# Designing a nanobody against very short patch repair endonuclease

The target is very short patch repair endonuclease from Pseudomonadota.

Target sequence: MADIVDNATRSRMMAGIKGKNTSPELYVRKALHARGFRFRIHTTHLPGKPDLVLPKYKAAIFVHGCFWHGHNCHYFKIPKTRTEFWLAKIEGNKKRDIQQIKSLNNNGWRVLIIWECAVRQAKAEKTDILTDHIAQWLLDNSEFEQIQQQSEPSKLQ

Starting nanobody, numbered sequentially along the chain: QVQLQESGGGLVQAGGSLRLSCAASGSRSPRNFMDWDRQAPGKQRELVATIINEDFTAYADSVKGRFTISRDNAKNTVYLQMNSLKPEDTAVYYCNARGRKKGGPSKKYWGQGTQVTVSS

The two are predicted to dock like this:
């Protein structure tokens, strides 16, 4: 069986799609819209310019690319070439992310981080688990949470 | 009212290790936002490490790769593992937490500090 074309295409998409926070971001937008949530995008006056803002819930949502924001998860690893360069870039992004999250919290905003790996898992498994988690978070008034790929996706409930 | 108590400081030779603890009391819930700061004599207080929840962490450049912040929510305690200590790390180390009531401003809570002294 020749799966090389599919794997090569997948690898190029994962490695070459730069700034594609739009694709995982679009998934989240569509899922929440389908559930009847209303949100704003491109809110430039809030710290960190959240990807989605839901004023009814005082919520700011970031859909983070795992590489760019330093989430060393199962699907993403730091490049072996120019390693020190990339680690410095990623560490700077992580520091900025934390500063923005604290600033949003100081201004009364709840913050949710949705990692790209969680979105990829939801798409691959074709489940509503991620969307249900986001919806529940919006309703339960927690100040901060991050949603990432479940570490044991092969275990069935 | 949240109260923070640091422990684990002491005298250690350069190259050694220490683990600081910051136990929180007077709150039913762990604080989402916890920091370690330090202040050397005659210097301004500086941020050393920050943790949000369990694993969203950042470090000052001067300690990156040597210090690790972590937490145990069951014990309502935050830790700072300090390895490869240098004389420049000598300071009083403070933990702080921040939190807010729903709809209110954020408030910081500070511990009394624990002394770390690194001899050359």
């Amino acid at each position: 069986m020749a799966d090389i074309v599919d794997n090569a295409t997948r690898s190029r998409m994962m490695a070459g799609i730069k700034g594609k926070n739009t694709s995982p971001e679009l998934y989240v937008r569509k899922a929440l819209h389908a559930r009847g949530f209303r949100f704003r995008i491109h809110t430039t006056h809030l710290p960190g310019k959240p990807d989605l803002v839901l004023p009814k819930y005082k919520a700011a949502i970031f859909v983070h690319g795992c590489f760019w924001h330093g989430h060393n998860c199962h699907y993403f690893k730091i490049p072996k070439t120019r390693t020190e360069f990339w680690l410095a870039k990623i560490e700077g992004n992580k520091k900025r992310d934390i500063q923005q999250i604290k600033s949003l919290n100081n201004n009364g905003w709840r913050v949710l981080i949705i990692w790209e790996c969680a979105v990829r898992q939801a798409k691959a498994e074709k489940t509503d688990i991620l969307t249900d988690h986001i919806a529940q978070w919006l309703l339960d008034n927690s100040e901060f949470e991050q949603i990432q790929q479940q570490s044991e996706p092969s275990k069935l409930q | 009212q949240v109260q923070l108590q640091e422990s684990g400081g002491g005298l250690v030779q350069a190259g050694g290790s220490l683990r600081l603890s910051c136990a929180a009391s007077g709150s039913r819930s762990p604080r989402n936002f916890m920091d370690w700061d330090r202040q050397a004599p005659g210097k301004q207080r500086e941020l050393v490490a920050t943790i949000i929840n369990e694993d969203f962490t950042a470090y000052a450049d001067s300690v990156k790769g040597r210090f690790t912040i972590s937490r145990d929510n069951a014990k309502n305690t935050v830790y700072l593992q300090m390895n490869s200590l240098k004389p420049e790390d000598t300071a009083v180390y403070y933990c702080n937490a921040r939190g807010r009531k729903k709809g209110g401003p954020s408030k910081k809570y500070w511990g009394q500090g624990t002394q770390v002294t690194v001899s050359s």

Nothing here is measured in a lab: every structure is modelled, and every effect is judged from a computed interface.

## CDR2 and the surrounding interface

Q: Binder F56 in CDR2 rests against target I98, I101 and W115. What does F56Q do?

A: Predicted affinity is lower, so the starting design remains the reference. Q56 keeps target I98 and reaches Q146 but leaves I101 and W115. A polar amide probably suits this hydrophobic patch poorly.

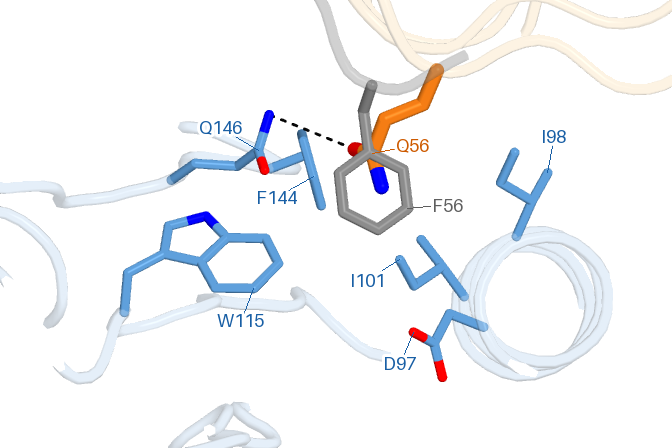
F56Q near target I98, I101, W115 and Q146, with the old side chain gray, the new one orange and target residues blue. Here and below, any dashes link polar atoms that lie close in one sampled model; the description keeps to bonds found in a majority of the models.

Q: Binder D35 in CDR1 forms a salt bridge with target K102, and binder S106 in CDR3 grazes target N105. How does D35I with S106N fare?

A: The pair is predicted to destabilize the complex greatly and is dropped. No reliable pose emerges. Losing the salt bridge is a plausible cause, though neither mutation is tested alone.

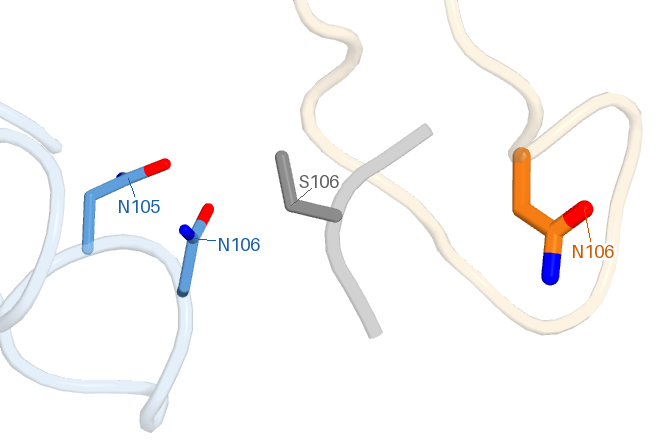
S106N, laid onto the reference pose, near target N105 and N106.

Q: Binder D55 hydrogen-bonds to target Q146, while binder R100 lies against target G108 and pairs with E143. What follows from D55N with R100K?

A: Predicted affinity is about the same, and the reference stays. N55 only brushes target Q146, and K100 trades the salt bridge for a hydrogen bond to the target G108 backbone, which may offset the losses.

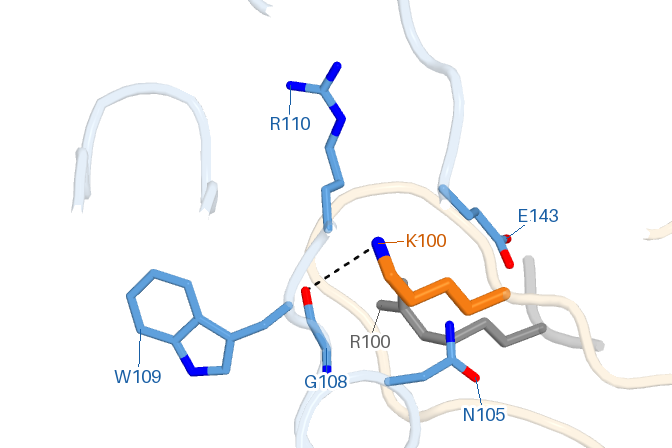
R100K near target G108, R110 and E143.

Q: In CDR2, binder N53 sits against target F144 and binder A58 skims target I98. What about N53L with A58R?

A: This variant is predicted to diminish binding sharply and is discarded. With no dependable pose, the cause is unclear. Leucine might disturb the loop, or arginine might crowd the target helix.

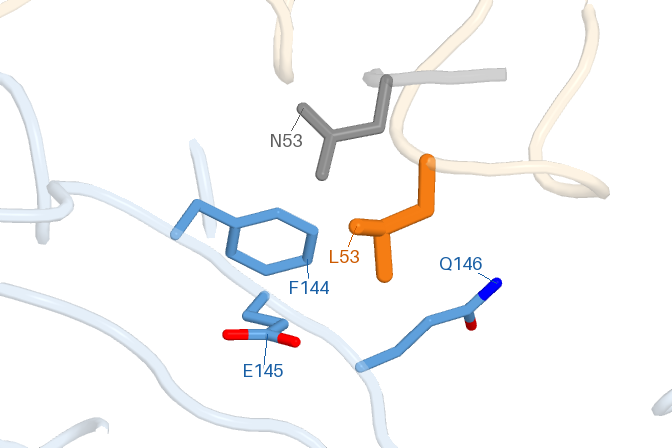
N53L near target F144, E145 and Q146.

## The CDR3 edge

Q: Binder K102 leans on N141 in a target loop. What does K102Y change?

A: Predicted binding hardly moves, so the lysine stays. Y102 makes only faint contact with target N141, while binder S106 gains packing and a hydrogen bond with target N105. These shifts may cancel.

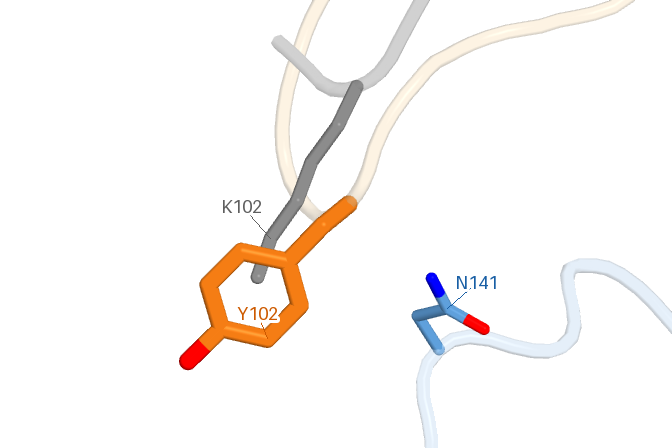
Binder K102Y near target N141.

Q: Binder S106 has only a glancing contact with target N105. How does S106G compare?

A: Predicted affinity is essentially unchanged, and the reference holds. G106 still grazes target N105, and binder R100 gains a hydrogen bond to the target N141 backbone. The serine side chain seems to contribute little.

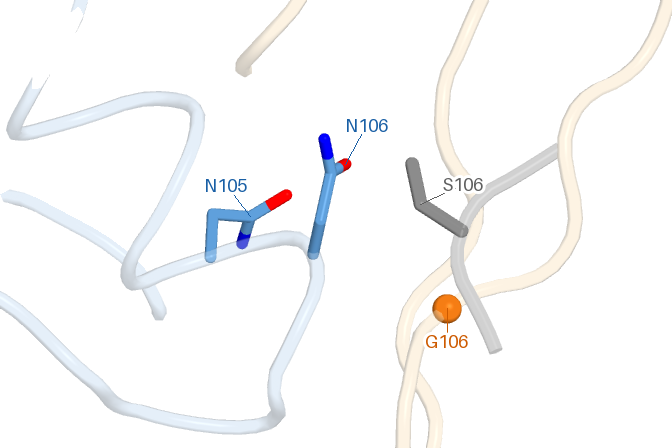
S106G near target N105 and N106.

## The target helix and the strand beside it

Q: Binder D35 pairs with target K102, and binder F56 covers target I98, I101 and W115. What happens with D35R plus F56M?

A: Predicted affinity is far lower, and the variant is set aside. It yields no trustworthy pose. An arginine facing target K102 would replace attraction with repulsion, but this pair alone cannot establish the cause.

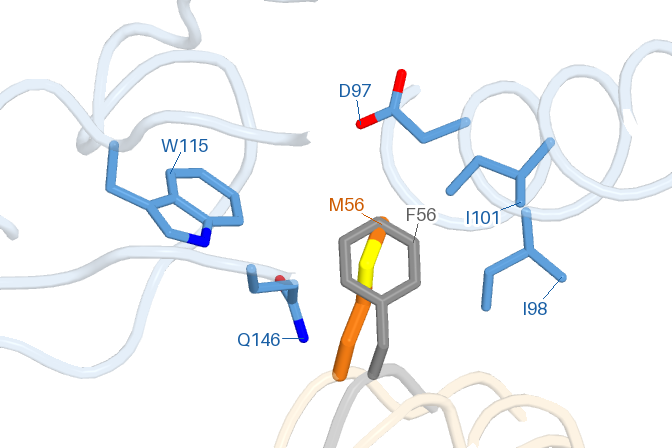
F56M near target I98, I101 and W115.

Q: What does F56M do by itself, replacing the binder ring that contacts target I98, I101 and W115?

A: It is predicted to boost binding and becomes the reference. M56 keeps target I98 and I101 and exchanges W115 for F144 and Q146. Flexible like glutamine but nonpolar, methionine probably fits better between helix and strand. This also points to D35R as the problem in the previous variant.

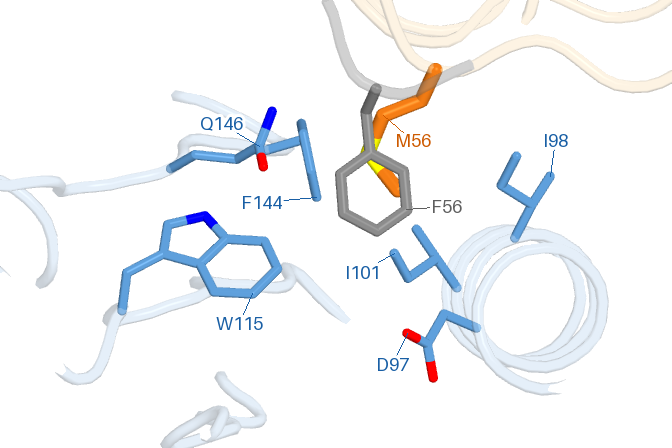
F56M near target I98, I101, W115, F144 and Q146.

Q: Binder F33 in CDR1 nestles against target I101, K102, N105 and F144. What is the effect of F33Y?

A: The complex is predicted to be about as stable, so F33 is retained. Y33 keeps target K102 and both touches and hydrogen-bonds to N106, but leaves the others. The polar contact apparently compensates for lost packing.

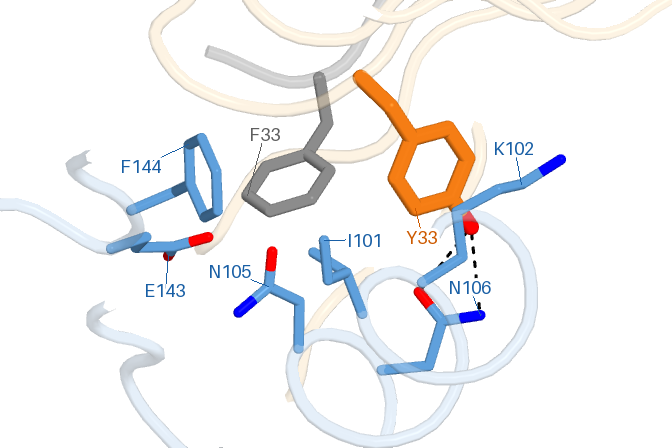
F33Y near target I101, K102, N105, N106 and F144.

Q: Binder I52 in CDR2 meets target I98, I101 and F144. How does I52L fare?

A: Predicted affinity stays level, and the reference is unchanged. L52 keeps those partners and adds target K102. Binder R100 gains contacts with target R110 and N141, while binder K102 loses N141. Either branched hydrophobic side chain seems to fit.

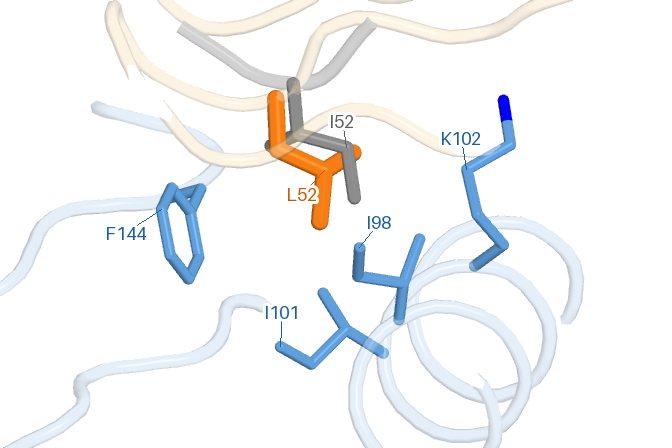
I52L near target I98, I101, K102 and F144.

Q: Binder F33 contacts target I101, K102, N105 and F144, and binder G99 brushes target E143. What does F33Y with G99S give?

A: No real change in binding is predicted, and neither mutation is kept. Y33 again touches target K102 and hydrogen-bonds to N106, S99 makes no lasting contact, and binder N32 gains a hydrogen bond to target E143. Since F33Y alone is neutral, G99S probably matters little.

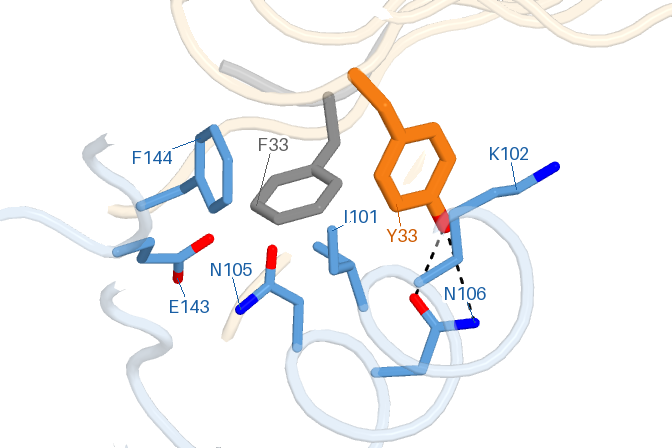
F33Y near target I101, K102, N106 and F144.

Q: Binder A58 only just reaches target I98. What does A58K do?

A: Predicted affinity is similar, so the reference stands. K58 lies against target Q99, binder F33 gains target E143, and binder R100 gains target R110 and N141. Binder M56 loses target I101, and binder R98 loses its hydrogen bond to target N106. Gains and losses appear to balance.

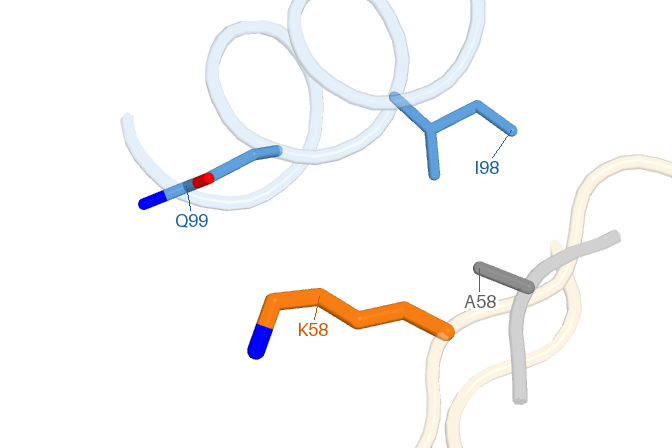
A58K near target I98 and Q99.

## The rim of the interface and CDR1

Q: Binder Y59 in CDR2 has no persistent target contact, while binder R98 in CDR3 touches target N105 and hydrogen-bonds to N106. What comes of Y59S with R98H?

A: The pair is predicted to stabilize the complex, and this variant is the new reference. S59 makes a backbone hydrogen bond with target K95. H98 only skims target K102, N105, N106 and E143, and binder R100 loses its salt bridge to target E143. The contacts do not clearly explain the gain, and neither mutation can be credited alone.

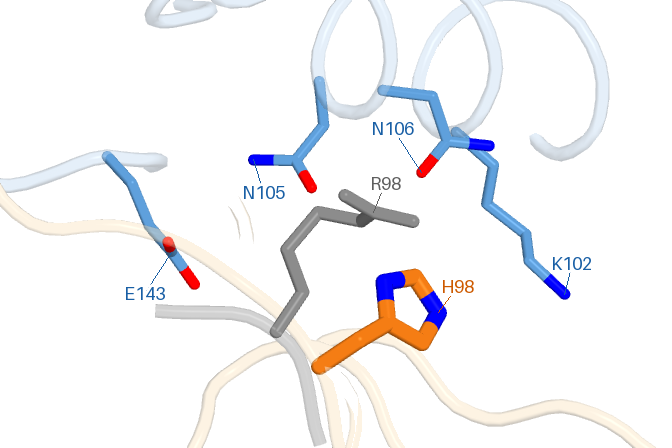
R98H near target K102, N105, N106 and E143.

Q: Binder F33 now spans target I101, K102, N105, E143 and F144, and binder T57 grazes target I98. How does F33L with T57I compare?

A: It is predicted to diminish binding greatly and is not kept. L33 retains only target K102, and I57 still just grazes target I98. Binder M56 loses target F144, although binder N32 gains it and binder S106 hydrogen-bonds to target E143. Because tyrosine is tolerated at 33, losing the aromatic ring is a likely cause, but T57I may contribute.

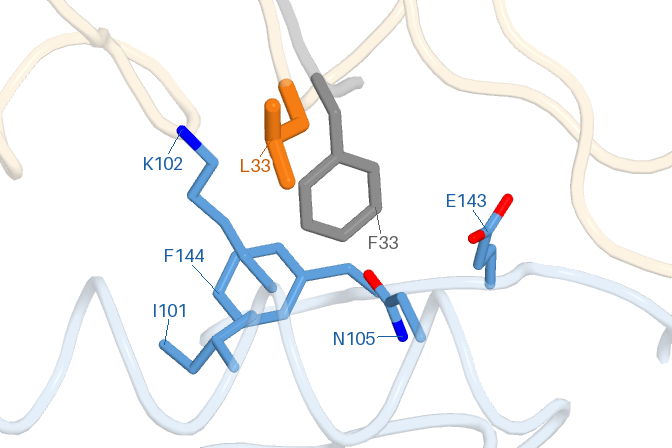
F33L near target I101, K102, N105, E143 and F144.

Q: Binder N32 in CDR1 rests on target E143. What does N32E do?

A: Predicted affinity is lower, so the asparagine stays. E32 touches target E143 and F144, but placing a carboxylate beside another probably costs more than the added packing returns.

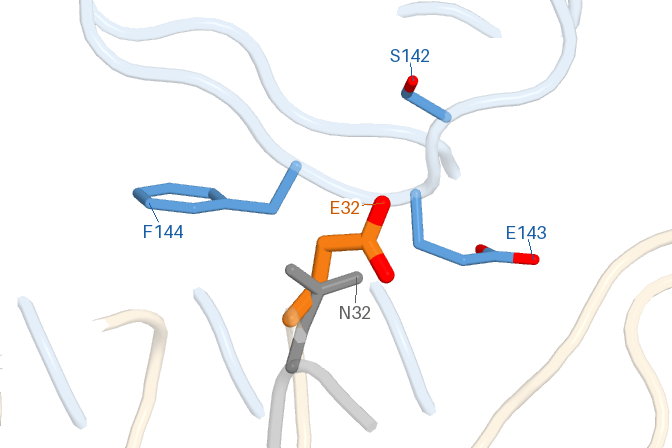
N32E near target E143 and F144.

Q: Binder A58 now sits against target K95, and binder S106 brushes target N106. What results from A58D with S106A?

A: Together they are predicted to boost binding, and both are carried forward. D58 keeps the packing and adds a salt bridge with target K95, while A106 has no stable contact. The charge pairing is the likelier explanation, given that S106G is neutral, though neither mutation is isolated.

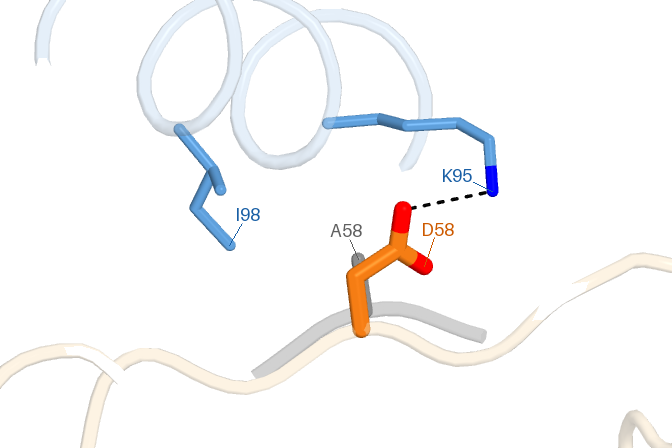
A58D near target K95 and I98.

## What the target wants from a binder

This last variant is the best overall, carrying F56M, A58D, Y59S, R98H and S106A. Its modelled interface is confident, and its predicted affinity is far higher than that of the starting design.

Final sequence: QVQLQESGGGLVQAGGSLRLSCAASGSRSPRNFMDWDRQAPGKQRELVATIINEDMTDSADSVKGRFTISRDNAKNTVYLQMNSLKPEDTAVYYCNAHGRKKGGPAKKYWGQGTQVTVSS

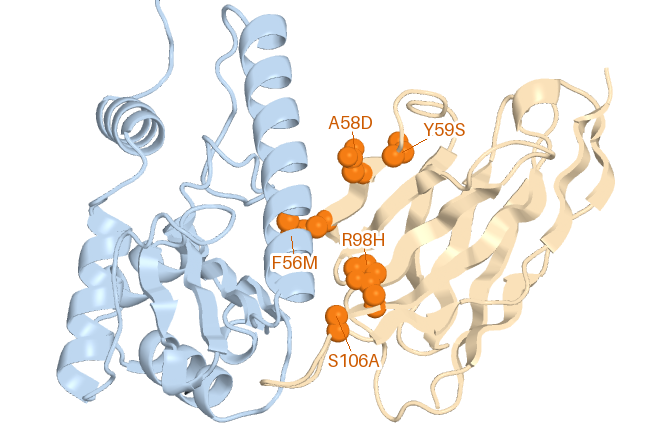
The final complex, with the target pale blue, the binder pale orange and side chains that differ from the start as orange spheres.

The predictions favor hydrophobic cover for target I98, I101 and F144: an aromatic ring at binder 33, isoleucine or leucine at 52, and methionine at 56. They also favor acids facing the lysines of the target helix, with binder D35 and the T50 hydroxyl engaging target K102, and binder D58 pairing with target K95. Along the target strand, binder N53 meets F144 and binder D55 hydrogen-bonds to Q146. The CDR3 positions tried appear more forgiving.

The predictions argue against glutamine at binder 56 and against an acid at 32, beside target E143. Replacing D35 or removing the ring at 33 also looks risky, as does N53L with A58R, though all of this evidence comes from paired mutations. Like charges remain close in the final model, with binder K64 near target K95 and binder K102 near target R110, and whether relieving them would help this design is untested.